# A nanobody on the helix and strand surface of a DUF2383 protein

The surface that this nanobody covers on its target, a DUF2383 domain-containing protein, joins helices to a short strand and its neighbouring loops. Methionines and isoleucines lie among lysines and glutamates, and the strand offers an edge for backbone hydrogen bonds. All structures and binding outcomes here come from computation, and none from measurement.

Target sequence: MSNNLETIESLNELLKGEYMAIESFNNFISRVEDENVKDCFQDVQKQHRESISTLASYIQDIGGQPHENIGIKGTMGEIMINIDLGSKANDNEVIKKAIEGETKGINMAEKVLRGKLDDKSRDLSGEILQSHRKSIKKLKNLI

Starting nanobody: QVQLQESGGGLVQPGGSLRLSCAASGTDDPLDAMGWYRQAPGKERELVASIYFGILLIYAESVEGRFTISRDNVKNTLYLQMNSLKPEDTAMYYCRDEFDGSWGQGTQVTVSS

Residues are numbered sequentially along each chain, not by an antibody scheme. Each variant is built on the running best and compared with it.

## CDR2 against the helices

As for p.Tyr52Phe, in CDR2, the binder is predicted to bind about as well as before. Tyrosine rests on the target's Met20 and Ile70; phenylalanine keeps both and adds Ile72. The hydroxyl appears dispensable here, and the starting design remains the running best.

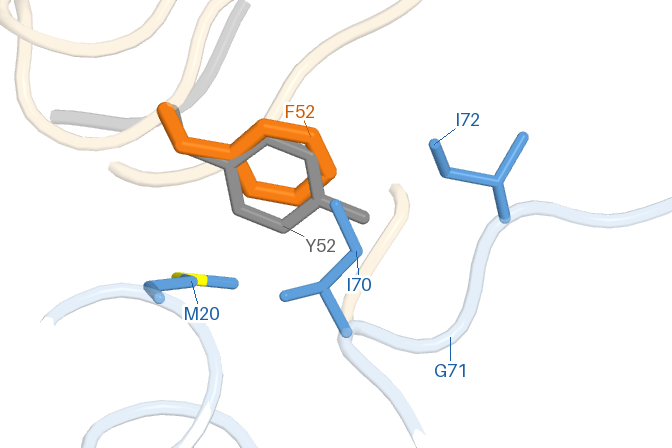
The p.Tyr52Phe site beside target Met20, Ile70 and Ile72, with the old side chain gray, the new one orange and target residues blue. Only one of the repeated predictions is pictured each time, with dashes for its possible hydrogen bonds; some don't hold up in repeat predictions, and the text doesn't count them.

For p.Ile55Trp, the model expects binding to rise. Isoleucine touches the target's Ile83, Lys97 and Glu100. Tryptophan retains Ile83, Lys97 and a backbone hydrogen bond with Asp84, reaches Phe28 and Gly101, and hydrogen-bonds to Glu100. The indole probably fills the space between strand and helices more fully while offering a polar NH. Although the binder's Tyr37 lets go of target Lys73, Trp55 is carried forward.

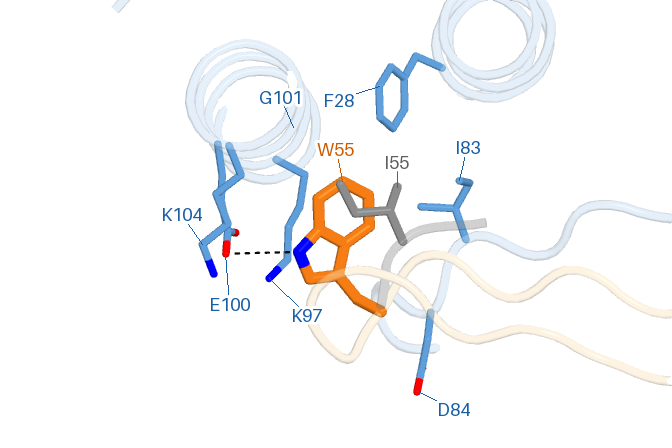
The p.Ile55Trp site with target Phe28, Ile83, Asp84, Lys97 and Glu100.

If p.Trp55Asn is made, binding is likely to be far poorer. The variant cannot be placed reliably on the target, so its contacts are unknown. A small amide presumably cannot replace the broad ring against target Phe28 and Ile83.

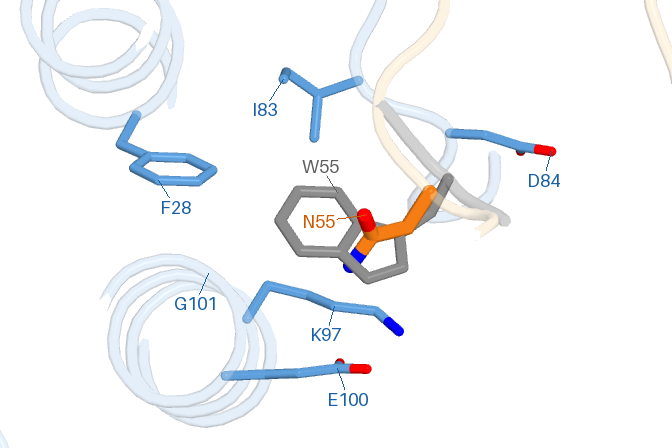
The p.Trp55Asn variant laid onto the earlier pose, near target Phe28, Ile83 and Glu100.

Predicted affinity increases following p.Leu56Tyr. In the running best, this CDR2 leucine touches only the target's Ile83, whereas tyrosine spans Met20, Ile81 and Ile83. The ring seems to bridge helix and strand, and the binder's Trp55 also gains target Ser24 and Leu85. A salt bridge from binder Asp29 to target Lys111 is lost, but Tyr56 joins the running best.

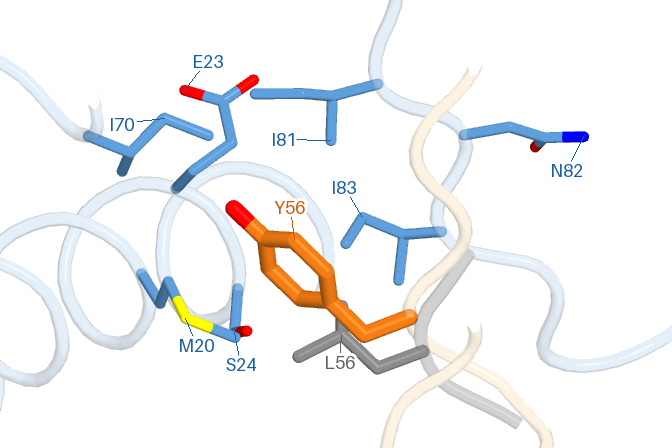
The p.Leu56Tyr site with target Met20, Ile81 and Ile83.

With p.Tyr52Trp, the binder ends up binding worse in the prediction. In the current running best, Tyr52 hydrogen-bonds to the target's Lys16 and touches Met20 and Met108. Tryptophan lies against Lys16, Met20 and Ile72, without the hydrogen bond or Met108. Since phenylalanine was tolerated earlier, the indole's shape is a likelier cause than the missing hydroxyl.

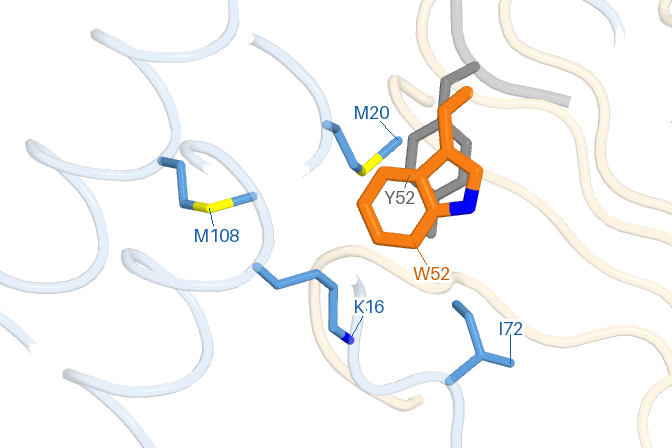
The p.Tyr52Trp site with target Lys16, Met20, Ile72 and Met108.

For p.Tyr56Glu, the model expects binding to fall sharply. Glutamate keeps the target's Ile83 and hydrogen-bonds to Ser24, but gives up Met20 and Ile81. The pose shifts, and the binder's Trp55 loses target Ser24 and Leu85. One polar bond apparently cannot compensate for putting a charge on this hydrophobic patch.

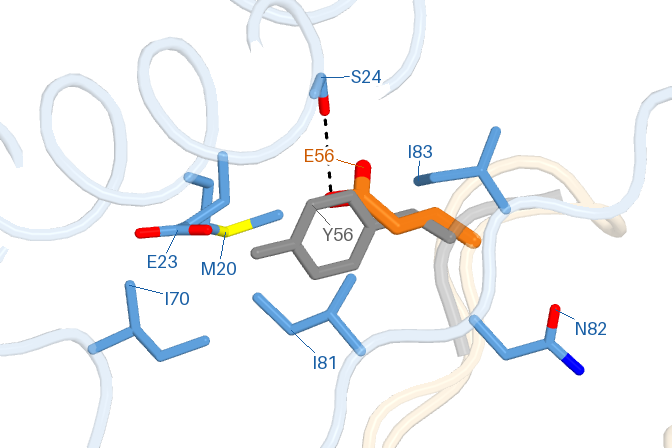
The p.Tyr56Glu site with target Met20, Ser24, Ile81 and Ile83.

## Along the strand and its flanks

If p.Tyr59Met is made, at the end of CDR2, binding is likely to be comparable. Both residues meet the target's Met80 through a hydrogen bond between backbones, which needs no particular side chain. The binder's Trp55 loses target Leu85 at little apparent cost, and Tyr59 stays.

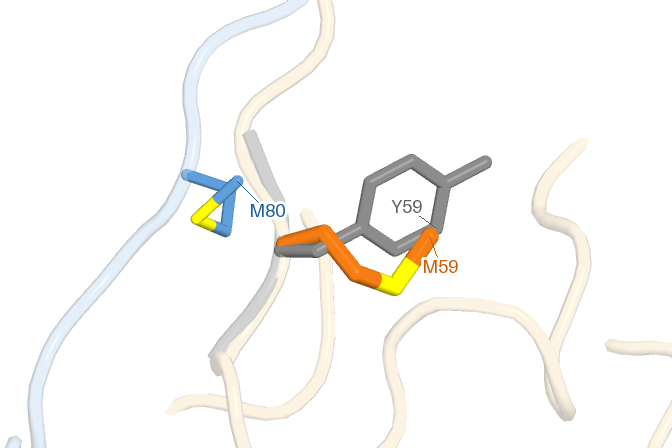
The p.Tyr59Met site beside target Met80.

Following p.Trp55Glu, computed affinity decreases greatly. Glutamate forms a salt bridge with the target's Lys97 and still touches Ile83, but the ring's contacts with Ser24, Phe28, Leu85, Glu100 and Gly101 vanish. Its backbone now pairs with target Asp84's neighbour along the strand edge, Asn82, and binder Leu57 pairs with target Met80, suggesting a slipped register as the pose shifts. As with asparagine, a smaller polar residue seems unable to anchor this site.

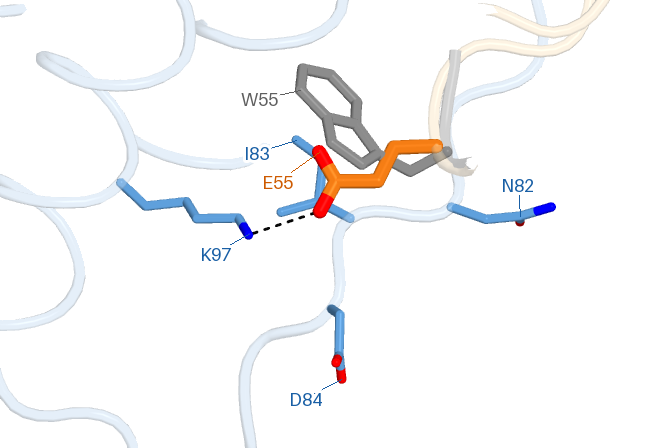
The p.Trp55Glu site, with the old binder laid onto the new pose, near target Asn82, Ile83, Asp84 and Lys97.

As for p.Tyr59Val, the binder is expected to bind much as before. Valine preserves the backbone bond to the target's Met80, so a small, branched residue appears to serve as well as a ring. The running best is unchanged.

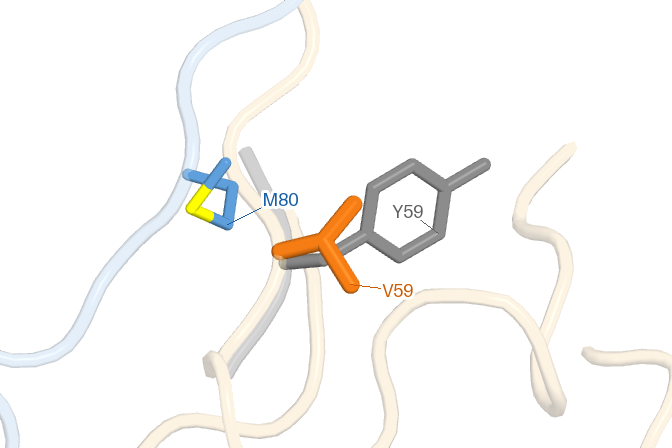
The p.Tyr59Val site beside target Met80.

For p.Tyr52Leu, the model expects binding to fall. Leucine keeps the target's Met20 but loses Lys16 and Met108, and binder Trp55 parts from target Leu85. Taken with phenylalanine and tryptophan, this suggests that the site prefers a single flat ring, and that hydrophobicity alone is insufficient.

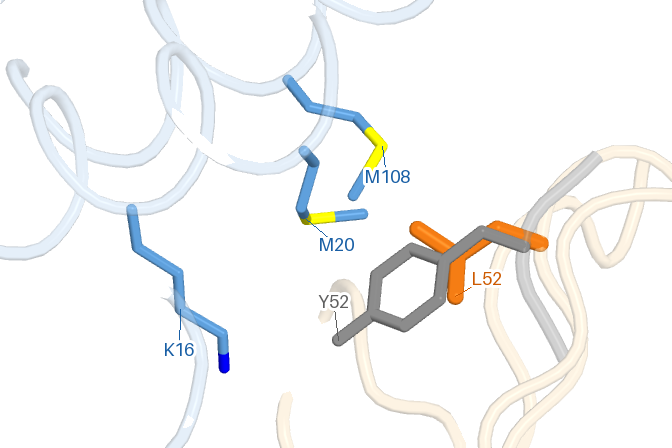
The p.Tyr52Leu site with target Lys16, Met20 and Met108.

If p.Ile58Lys is made, binding is likely to be much poorer. This CDR2 isoleucine nestles against the target's Ile70 and Ile79, while the lysine variant yields no dependable complex. The probable difficulty is burying a charge among aliphatic side chains.

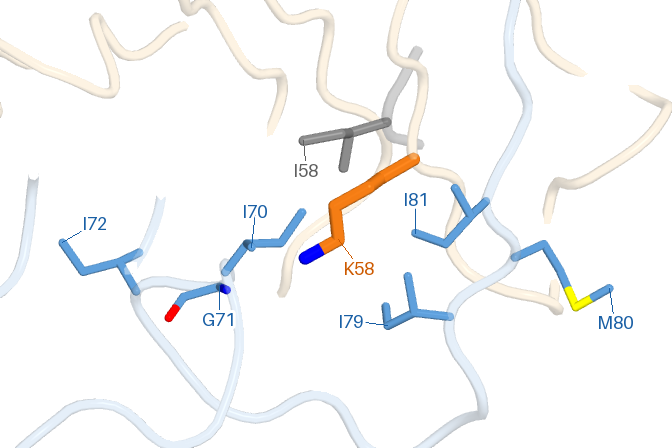
The p.Ile58Lys site with target Ile70, Ile72, Ile79 and Ile81.

Modelled affinity is maintained following p.Tyr59Thr. The backbone bond to the target's Met80 persists with this small polar residue, although binder Leu57 no longer leans on target Asn82. Tyr59 is retained, but its side chain seems to matter little.

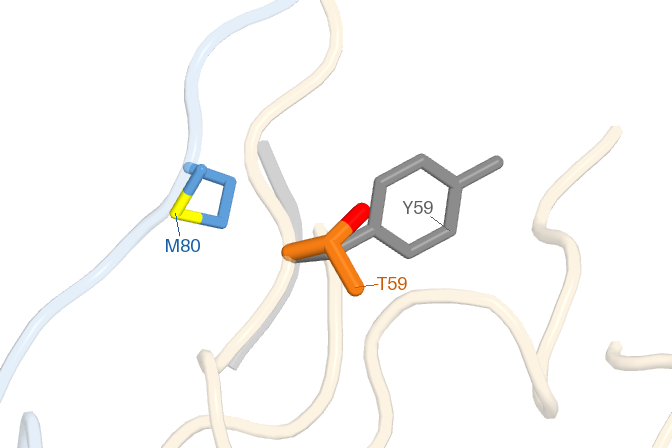
The p.Tyr59Thr site beside target Met80.

## Around the target's Lys104

With p.Asp32Glu, in CDR1, the binder ends up with similar predicted binding. Either acid lies against the target's Lys104 and forms a salt bridge with it. Elsewhere, binder Asp29 regains target Lys111, while binder Trp55 loses target Ser24 and its hydrogen bond to Glu100. These changes may offset one another, and the substitution is not kept.

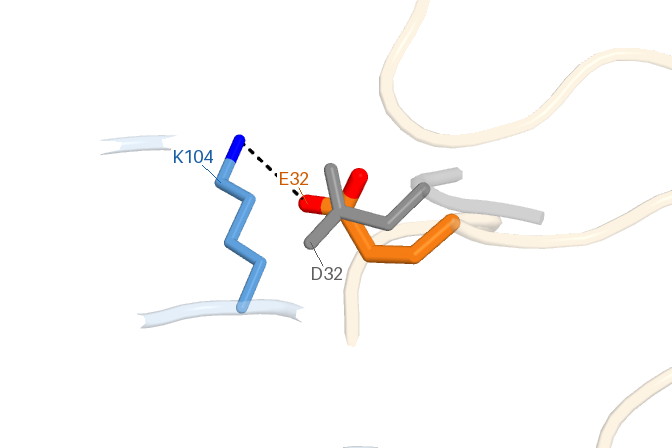
The p.Asp32Glu site beside target Lys104.

For p.Tyr52Phe + p.Phe53Leu, the model expects binding to hold. Phe52 keeps only the target's Met20, dropping Lys16 and Met108. At binder position 53, phenylalanine covers target Gly101, Lys104 and Met108, whereas leucine touches just Lys104. The contacts do not explain why these losses cost so little, and the running best stands.

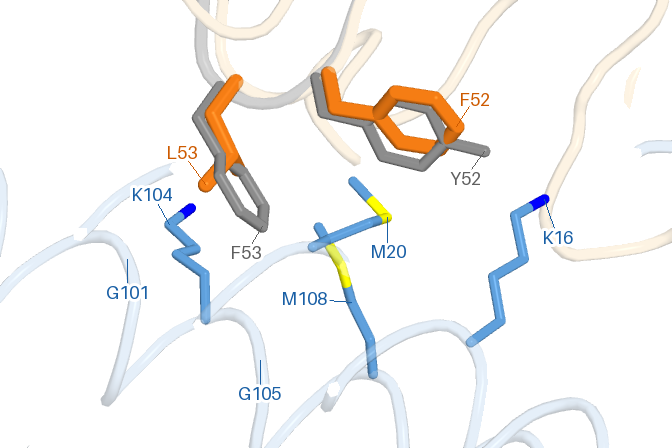
The p.Tyr52Phe + p.Phe53Leu sites with target Lys16, Met20, Gly101, Lys104 and Met108.

If p.Asp32Trp + p.Phe53Leu is made, binding is likely to be better. Trp32 gives up the salt bridge but still lies against the target's Lys104, where an indole could cover the lysine's aliphatic stem. Leu53 keeps Lys104 and trades Gly101 and Met108 for Glu100. In CDR3, the binder's Phe99 gains contact with target Asn107 and a hydrogen bond from its backbone to Lys111. Neither substitution is tested alone, so the gain belongs to the pair, and both are carried forward.

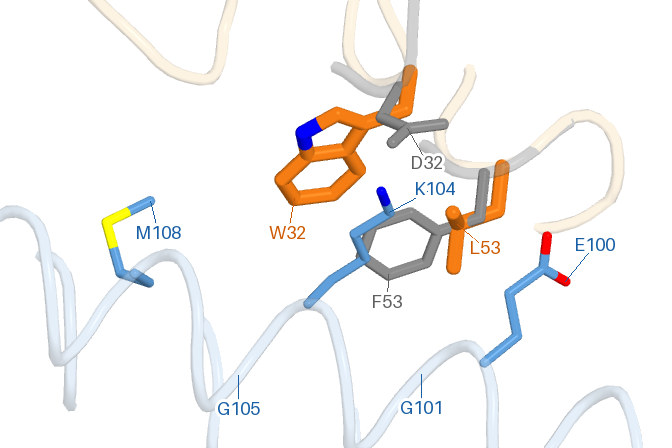
The p.Asp32Trp + p.Phe53Leu sites with target Glu100, Gly101, Lys104 and Met108.

## The assembled interface

The best design overall carries p.Asp32Trp + p.Phe53Leu + p.Ile55Trp + p.Leu56Tyr. It is predicted to bind far better than the starting nanobody, and its interface is modelled with confidence.

Final nanobody: QVQLQESGGGLVQPGGSLRLSCAASGTDDPLWAMGWYRQAPGKERELVASIYLGWYLIYAESVEGRFTISRDNVKNTLYLQMNSLKPEDTAMYYCRDEFDGSWGQGTQVTVSS

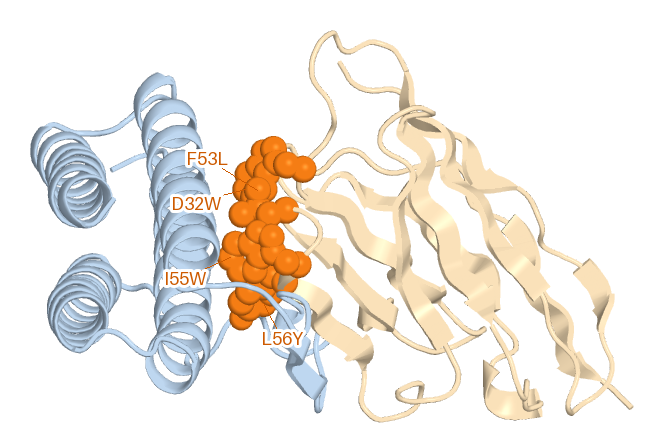
The final complex, with the target pale blue, the binder pale orange and side chains that differ from the start as orange spheres.

The predictions favor a binder whose CDR2 pairs with the target's strand, through backbone bonds from binder positions 55, 57 and 59 to target Asp84, Asn82 and Met80. Hydrophobic side chains complete the fit: Trp55 against target Phe28, Ile83 and Leu85, Tyr56 across target Met20, Ile81 and Ile83, and Ile58 beside target Ile70 and Ile79. Binder position 52 does best with tyrosine or phenylalanine over target Met20, while position 59 accepts varied side chains. Near target Lys104, the binder's Trp32 and Leu53 are favored together, even without a salt bridge.

The substitutions to avoid, by these predictions, are asparagine or glutamate at binder position 55, glutamate at 56, lysine at 58, and tryptophan or leucine at 52.